# Antibody Fv substitutions at the ThiS interface

The target was thiamine biosynthesis protein ThiS from Mycobacteriales.

Target sequence: MNLTVNDQPVSTDTTTLAGLLEETLGSLPDAGVAVAVDGDVVPRSHWERELTEGLTIDILTAVQGG

Starting Fv, with heavy (HC) and light (LC) chains each numbered sequentially: VH: EVQLVQSGAEVKKPGSSVKVSCKASGGNFSFYRLSWVRQAPGQGLEWMGVIAPVLDAINYAQKFQGRVTITADESTSTAYMELSSLRSEDTAVYYCARVSDIGYPFSSWGQGTLVTVSS VL: NFMLTQPHSVSESPGKTVTISCTRSSGSIGSNYVQWYQQRPGSAPTTVIYENNKRPSGVPDRFSGSIDSSSNSASLTISGLKTEDEADYYCQSLDSSTGSAVFGGGTKLTVL

Folding the sequences together gives this model.
Amino acid sequence: MNLTVNDQPVSTDTTTLAGLLEETLGSLPDAGVAVAVDGDVVPRSHWERELTEGLTIDILTAVQGG
Amino acid sequence: EVQLVQSGAEVKKPGSSVKVSCKASGGNFSFYRLSWVRQAPGQGLEWMGVIAPVLDAINYAQKFQGRVTITADESTSTAYMELSSLRSEDTAVYYCARVSDIGYPFSSWGQGTLVTVSS
Amino acid sequence: NFMLTQPHSVSESPGKTVTISCTRSSGSIGSNYVQWYQQRPGSAPTTVIYENNKRPSGVPDRFSGSIDSSSNSASLTISGLKTEDEADYYCQSLDSSTGSAVFGGGTKLTVL
């Protein structure tokens, strides 16, 4: 499945948003994460949603300077 | 493709303030994490602070606490850094830079804004 | 809070290899990933190494990075030096306790 994640092309075998987040972040954090799908913020209660080809995903974790 | 375009060079007197803008394009600005980094002439890079608009979160370097204010306007996709009580040692090029968790941090930099503080 | 210390300058001849050190003053160098940036005069920095030893697309493989727990340092190694490698180089890591980006003082590389 081919997606755009934080403005970069990503190829993944994951099928849910939660799976993608765990693959990307190494674990699912309890707090300090924001996610959007095609520009719409997705709350944690909806992270089990299915991924489809070509989605644009934005992921932001805890505020750190770099 | 993310691009960051900063406001133009400024000349300021000691004791005044400066506000530098950083306009983003090519991504979802609310999900940006933007740092401000300055560089005095002939000197190294110095981190000033970071803003994450969607989290409504800001973190300042301790050295600048009380003098720096970082803000963002999501309607114009623009971040701002204001530095008050300017001194001659605040003469520097000021950069905004996007910090990403995916790929590599400091992946996009603005062109820099020269702020000159002279009496 | 910690500091990253780099040599002020290094020089070497074209075709040779140079190593630039980045020593962490407190806590382990391995606690947070180390990045390296190249900066030419009048330009913003660009990333040459991230996550200790990874290269962005387009960065030649003669640039490599490593960390060493025994000396509590990171290193940028540039083999097969070219005149276009003449630049300032900065290491950087995150201070997790404050959320601050910490930059090394920078190293001026001269290619003679």
């Amino acid at each position: 499945m081919n997606l755009t994640v934080n403005d970069q092309p990503v190829s993944t075998d994951t099928t849910t948003l939660a799976g993608l987040l765990e693959e990307t972040l190494g674990s699912l954090p309890d707090a300090g994460v924001a996610v959007a799908v095609d520009g719409d913020v997705v709350p944690r209660s909806h992270w089990e949603r299915e991924l489809t080809e070509g989605l644009t995903i934005d992921i932001l974790t805890a505020v750190q300077g770099g | 493709e993310v691009q960051l375009v900063q406001s133009g060079a400024e000349v300021k007197k000691p004791g005044s303030s400066v506000k530098v803008s950083c306009k983003a394009s090519g991504g979802n600005f609310s999900f940006y994490r933007l740092s401000w980094v300055r560089q005095a002439p002939g000197q190294g890079l110095e981190w000033m602070g970071v803003i994450a608009p969607v989290l409504d979160a800001i973190n300042y370097a301790q050295k600048f606490q009380g003098r720096v204010t970082i803000t963002a306007d999501e309607s114009t996709s623009t971040a701002y850094m204001e530095l008050s009580s300017l001194r001659s040692e605040d003469t520097a090029v000021y950069y905004c830079a996007r910090v990403s968790d995916i790929g590599y941090p400091f992946s996009s930099w603005g062109q820099g804004t020269l702020v000159t503080v002279s009496s | 809070n910690f500091m990253l210390t780099q040599p002020h300058s290094v020089s070497e001849s074209p075709g040779k290899t140079v190593t630039i050190s980045c020593t962490r003053s407190s806590g382990s160098i391995g606690s947070n990933y180390v990045q390296w940036y190249q900066q030419r005069p009048g330009s913003a920095p660009t990333t040459v190494i991230y996550e200790n030893n990874k290269r962005p697309s387009g960065v030649p493989d003669r640039f490599s990075g490593s960390i060493d727990s025994s000396s509590n340092s990171a290193s940028l190694t540039i083999s097969g030096l070219k005149t276009e490698d003449e630049a300032d180089y900065y290491c950087q890591s995150l201070d997790s306790s404050t959320g601050s980006a910490v930059f090394g003082g920078g190293t001026k590389l001269t290619v003679l």

All structures and outcomes were computed rather than measured, with each effect judged by how a structure prediction model rated one interface against another.

## The HC loops and the target strands around A34 and L60

The first variant combined two substitutions in CDR-H1, F to V at HC position 31 and R to S at HC position 33. In the starting design, which served as the initial baseline, HC F31 lay against target A34, V35, A36, V41, D58 and L60, while HC R33 touched target L60 and hydrogen-bonded to T61. The pair was predicted to impair binding and was dropped. The model could not place this Fv on the target with confidence. Shortening both side chains probably removed too much contact with the strands, though their separate effects were unknown.

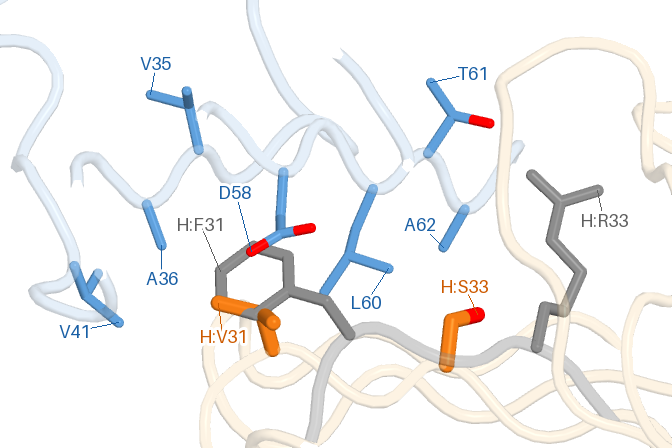
F to V at HC 31 and R to S at HC 33 near target V35, A36, L60 and T61, with old side chains in gray, new ones in orange and target residues in blue. Throughout, dashed lines are the polar contacts of just the one model drawn; the text counts only contacts that most of the models share.

In CDR-H3, D to Q at HC position 101 replaced a residue that rested on target T61 and hydrogen-bonded to its backbone and side chain. Predicted binding was about the same, and the baseline stayed. HC Q101 kept the packing and the side-chain bond but lost the backbone bond, and framework HC V2 lost contact with target D7. A neutral amide apparently served about as well as a carboxylate here.

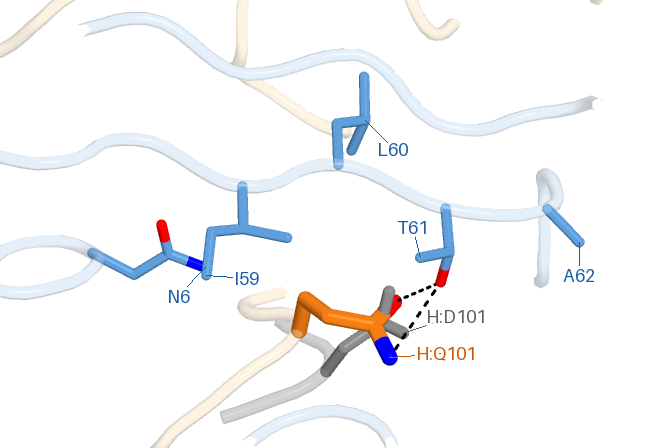
D to Q at HC 101, with target N6, I59, L60 and T61.

The next substitution was L to F at HC position 55, in CDR-H2, where the leucine touched only target L60. This variant was predicted to bind better and became the baseline. HC F55 spread across target G32, V33, A34, L60, T61 and A62. Elsewhere, HC R33 gained a hydrogen bond to the target V63 backbone and LC L94 met target G65, while HC S35, W47 and V50 lost contacts with the target's C-terminal tail. The small glycine and alanines of this patch likely left room for a broad, flat ring to cover both strands.

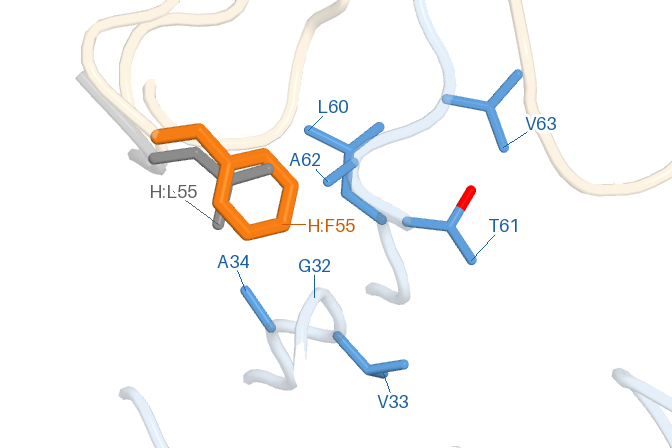
L to F at HC 55, with target G32 to A34 and L60 to V63.

D to Q at HC position 101 was then tried with HC F55 in place. Here the aspartate leaned on target L60 and still bonded to the backbone and side chain of T61. By the model, the variant was about as likely to bind as the baseline, and it was not kept. HC Q101 lay against target I59 without the T61 bonds, and HC R33 lost its bond to target V63. The contacts did not explain why these losses cost so little.

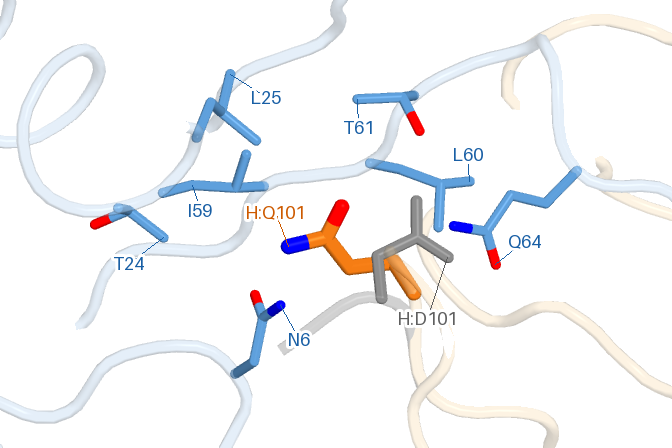
D to Q at HC 101, with target I59, L60, T61 and Q64.

## The CDR3 loops and the target's tail

One variant paired S to Y at HC position 100 with G to L at LC position 99. HC S100 only grazed target N6, whereas LC G99 shared a backbone-to-backbone hydrogen bond with target G65. The combination was predicted to bind worse and was set aside. HC Y100 found no lasting partner, LC L99 merely brushed target V63 and G65 without the bond, and HC V2 lost target D7. Glycine may have allowed a close backbone approach that leucine hindered, but neither substitution was tested alone.

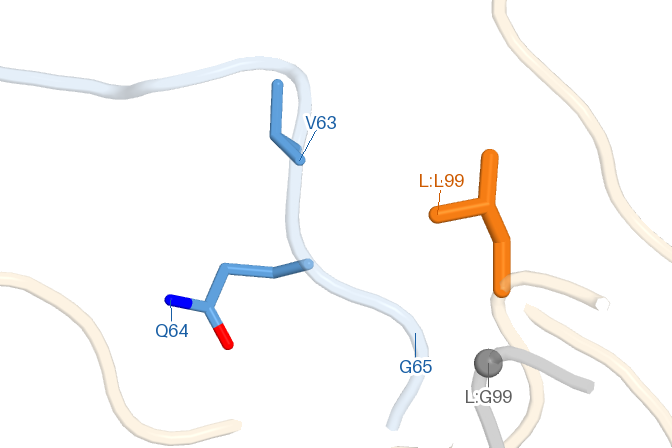
G to L at LC 99, with target V63, Q64 and G65.

## CDR-H2 and the patch between target G32 and A62

F to S at HC position 55 exchanged the ring lying over target G32 to A34 and L60 to A62 for a small polar group. The model made this variant far less likely to bind, and it was discarded. No reliable bound arrangement emerged, presumably because serine had neither the reach nor the nonpolar surface to cover the patch.

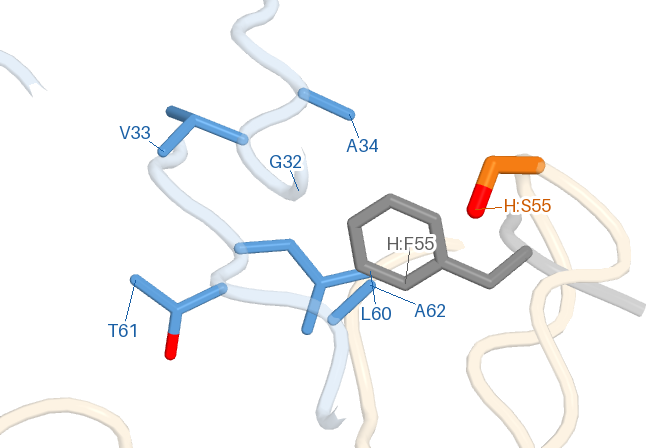
F to S at HC 55, with target G32, V33, A34, L60, T61 and A62.

F to V at HC position 55 put a branched aliphatic residue in place of the same ring and its contacts with both strands. It was predicted to impair binding, so HC F55 remained. The Fv's placement was again uncertain. With leucine, valine and serine all behind phenylalanine, the position appeared to reward size and a flat shape as well as hydrophobicity.

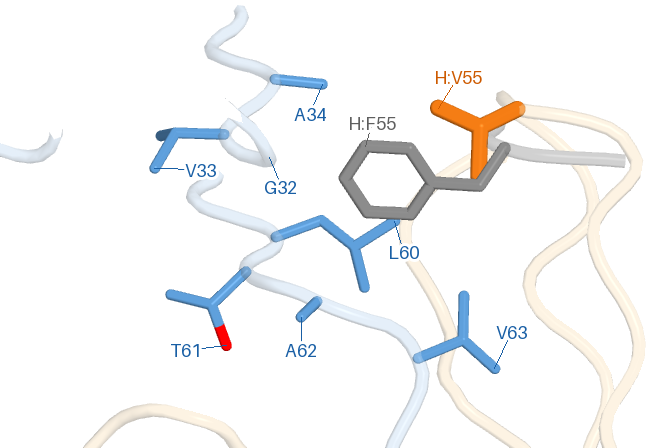
F to V at HC 55, with target V33, A34, L60 and A62.

## CDR-H1 and the surface around target A36 and D58

S to L at HC position 30 changed a residue that had no consistent contact with the target. The substitution was predicted to improve binding and joined HC F55 in the baseline. HC L30 made only glancing contact with target V41, and HC R33 lost its bond to the target V63 backbone. Leucine may have extended the nonpolar edge of the interface, but so light a touch did not fully explain the gain.

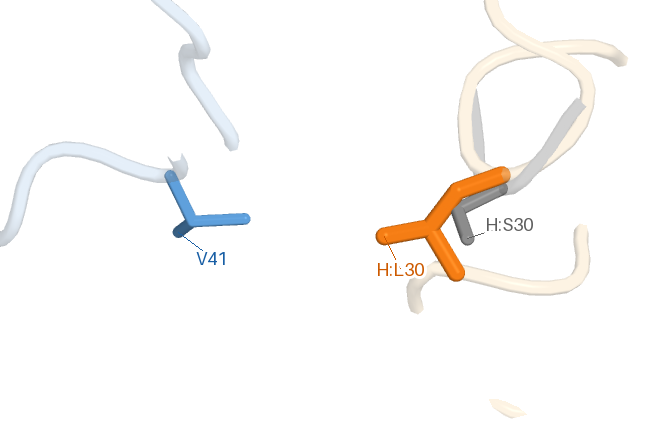
S to L at HC 30, with target V41.

Next door, F to I at HC position 31 replaced a ring that now contacted target A34, V35, A36, V41, D58 and I59. The variant was predicted to bind worse and was not carried forward. HC I31 reached only target V35, A36 and D58. HC N28 and S35 gained hydrogen bonds to the backbones of target G39 and G66, respectively, while HC V2 lost target D7 and HC V54 lost target L60. The new bonds seemingly could not make up for the reduced nonpolar coverage.

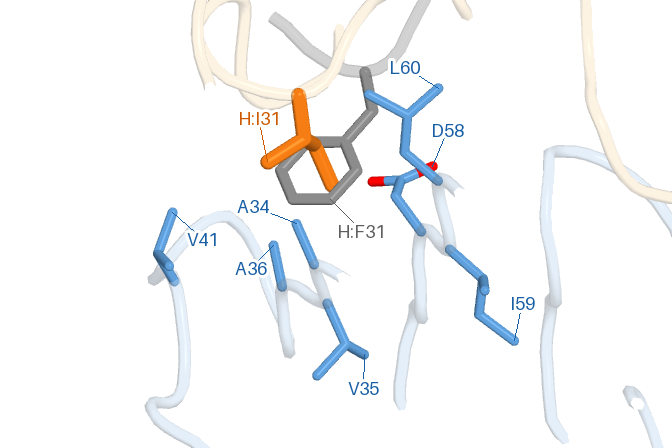
F to I at HC 31, with target A34, V35, A36, V41 and D58.

N to L at HC position 28 came together with Y to H at HC position 32. The asparagine had sat against target D58, and the tyrosine had just reached target L60. Binding became less likely, by the model, and the baseline was retained. HC L28 shifted to target G39 and HC H32 held no stable contact, while HC F31 picked up target L60 and HC V2 lost target D7. Leucine was plausibly a poorer neighbor for an acidic side chain, although the histidine could equally have contributed.

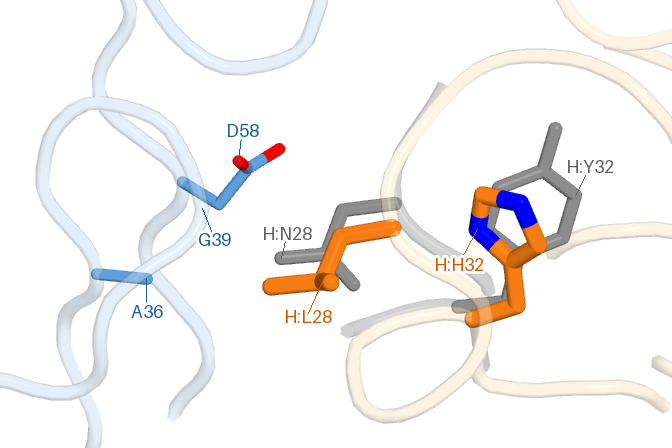
N to L at HC 28 and Y to H at HC 32, with target A36, G39 and D58.

R to Y at HC position 33 altered a side chain that ran along target L60 and hydrogen-bonded to the T61 backbone. This variant was predicted to bind far worse and was rejected. The model settled on no dependable complex. Arginine offers a flexible aliphatic stem tipped with hydrogen-bond donors, and a rigid phenol probably could not supply both the packing and the bond in that space.

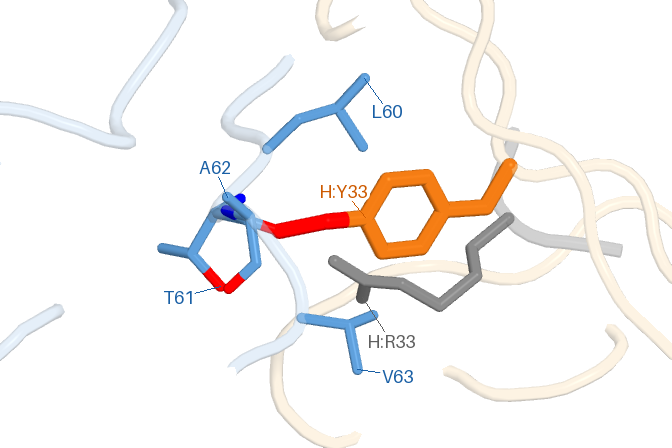
R to Y at HC 33, with target L60, T61, A62 and V63.

Another variant carried F to L at both HC position 31 and HC position 55. HC F31 had covered the area around target A36, V41 and D58, and HC F55 the patch around target G32, L60 and A62, with both touching A34. Together the substitutions were predicted to impair binding severely, and both rings were kept. There was no trustworthy structure from which to read contacts. Leucine had already trailed phenylalanine at HC 55, and shrinking both residues likely weakened packing on either side of target A34.

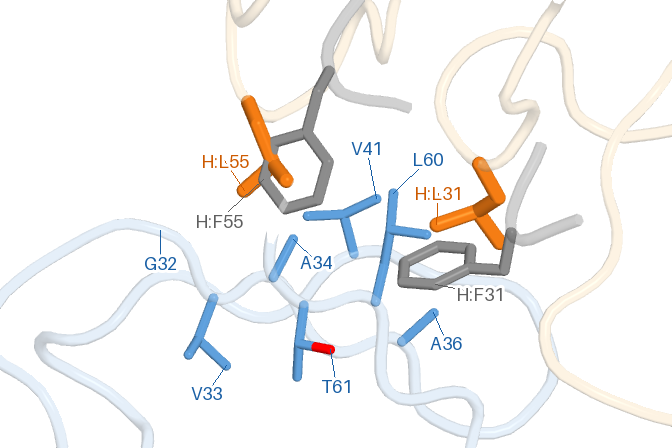
F to L at HC 31 and HC 55, with target G32, A34, A36, V41 and L60.

## The CDR3 loops, CDR-H1 and the target from D58 to G66

S to A at HC position 100 removed a hydroxyl from a residue with no persistent target contact in this baseline. Predicted binding hardly moved, and the serine stayed. HC A100 was similarly disengaged, suggesting that the hydroxyl mattered little.

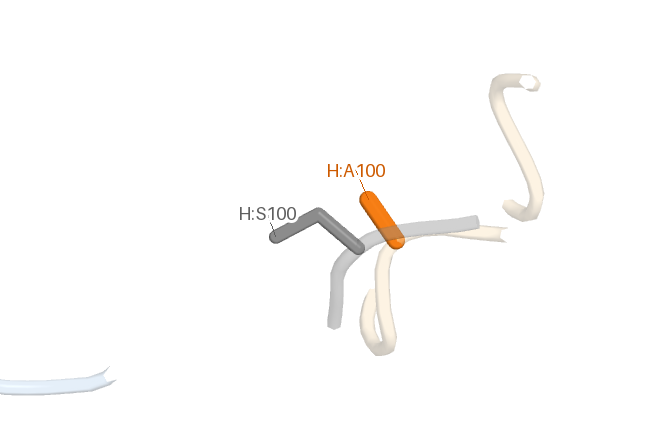
S to A at HC 100, with no target residue near enough to show.

F to I at HC position 31 was then combined with D to N at HC position 101. HC F31 had spanned target A34 to A36, V41, D58 and I59, and HC D101 had touched target L60 and bonded to T61. By the model, this variant was much less likely to bind, and it was dropped. Its position on the target could not be established. Because HC I31 alone had cost less on the same baseline, the asparagine appeared to add to the damage. Loss of charge was not a sufficient explanation, since neutral glutamine had been tolerated, but disturbing the T61 bonds may have mattered more once the ring was gone.

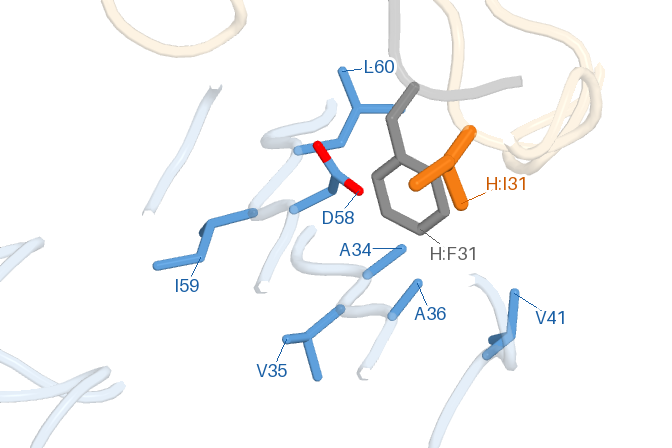
F to I at HC 31, with target A34, A36, V41, D58 and I59.

In CDR-L3, T to Q at LC position 98 lengthened a polar residue that did not regularly meet the target. The variant was predicted to bind about as well as the baseline and was not adopted. LC Q98 found no steady partner either, which probably accounted for the lack of effect.

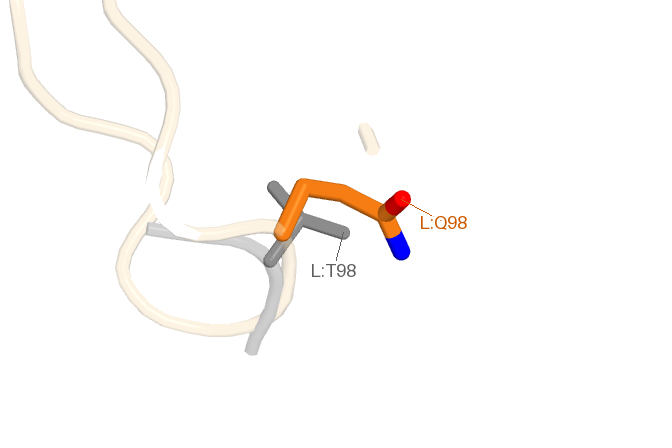
T to Q at LC 98, with no target residue within drawing range.

D to Q at HC position 101 was also paired with S to L at LC position 96. HC D101 had contacted target L60 and bonded to the backbone and side chain of T61, while LC S96 had no sustained contact. This variant was predicted to bind better and became the baseline. HC Q101 lay against target L60 and T61, preserved the T61 bonds and added one to Q64. LC L96 skimmed target G65, and HC S35 and W47 gained hydrogen bonds to the target G66 backbone. The pair may have helped seat the tail between the chains. Glutamine alone had made little difference on earlier baselines and the leucine was never tried alone, so neither could be given the credit.

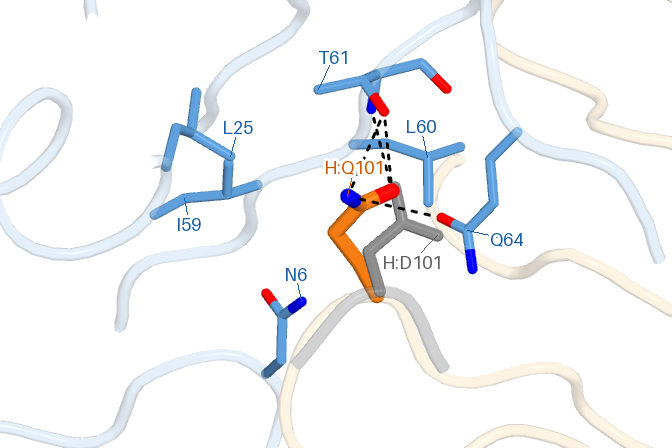
D to Q at HC 101, with target N6, L60, T61 and Q64.

## The whole interface

That variant was the best overall and was predicted to bind far better than the starting design. It carried S to L at HC position 30, L to F at HC position 55, D to Q at HC position 101 and S to L at LC position 96. Its interface was modelled with moderate confidence.

Final sequence: VH: EVQLVQSGAEVKKPGSSVKVSCKASGGNFLFYRLSWVRQAPGQGLEWMGVIAPVFDAINYAQKFQGRVTITADESTSTAYMELSSLRSEDTAVYYCARVSQIGYPFSSWGQGTLVTVSS VL: NFMLTQPHSVSESPGKTVTISCTRSSGSIGSNYVQWYQQRPGSAPTTVIYENNKRPSGVPDRFSGSIDSSSNSASLTISGLKTEDEADYYCQSLDLSTGSAVFGGGTKLTVL

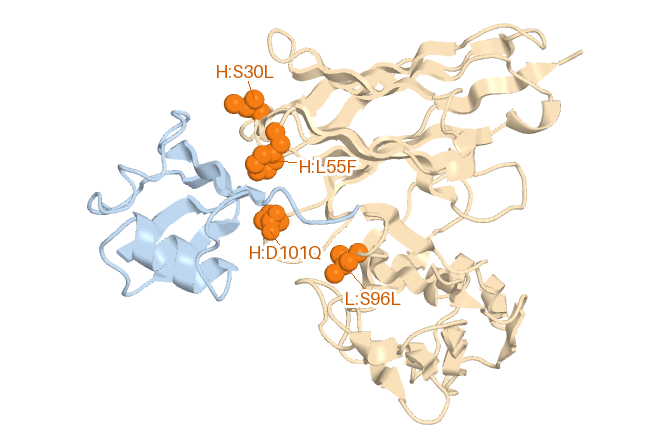
The final complex, with the target in pale blue, the Fv in pale orange and side chains that differ from the start as orange spheres.

The predictions favored broad aromatic cover of the target's largely nonpolar strands, with phenylalanine at HC 31 over target A34 to A36 and V41, and at HC 55 across target G32 to A34 and L60 to A62. They also favored arginine at HC 33 to lie along target L60 and bond to the T61 backbone, and leucine over serine at HC 30, beside target V41.

HC 101 suited a polar partner for target T61, either aspartate or glutamine, with glutamine coming out ahead only in the design that also had LC L96. The best design retained HC N28 against target D58, a salt bridge from HC R98 to target D7, and HC I102 against target V5, N6 and T24. It held the target's terminal glycines largely through backbone hydrogen bonds from HC S35, HC W47 and LC G99. None of these retained residues was tested on its own.

The model disfavored smaller, nonaromatic residues at HC 31 or 55 and tyrosine at HC 33, as well as the paired substitutions that removed HC N28 and Y32 or HC S100 and LC G99. Conservative changes at residues out of contact with the target offered no predicted gain.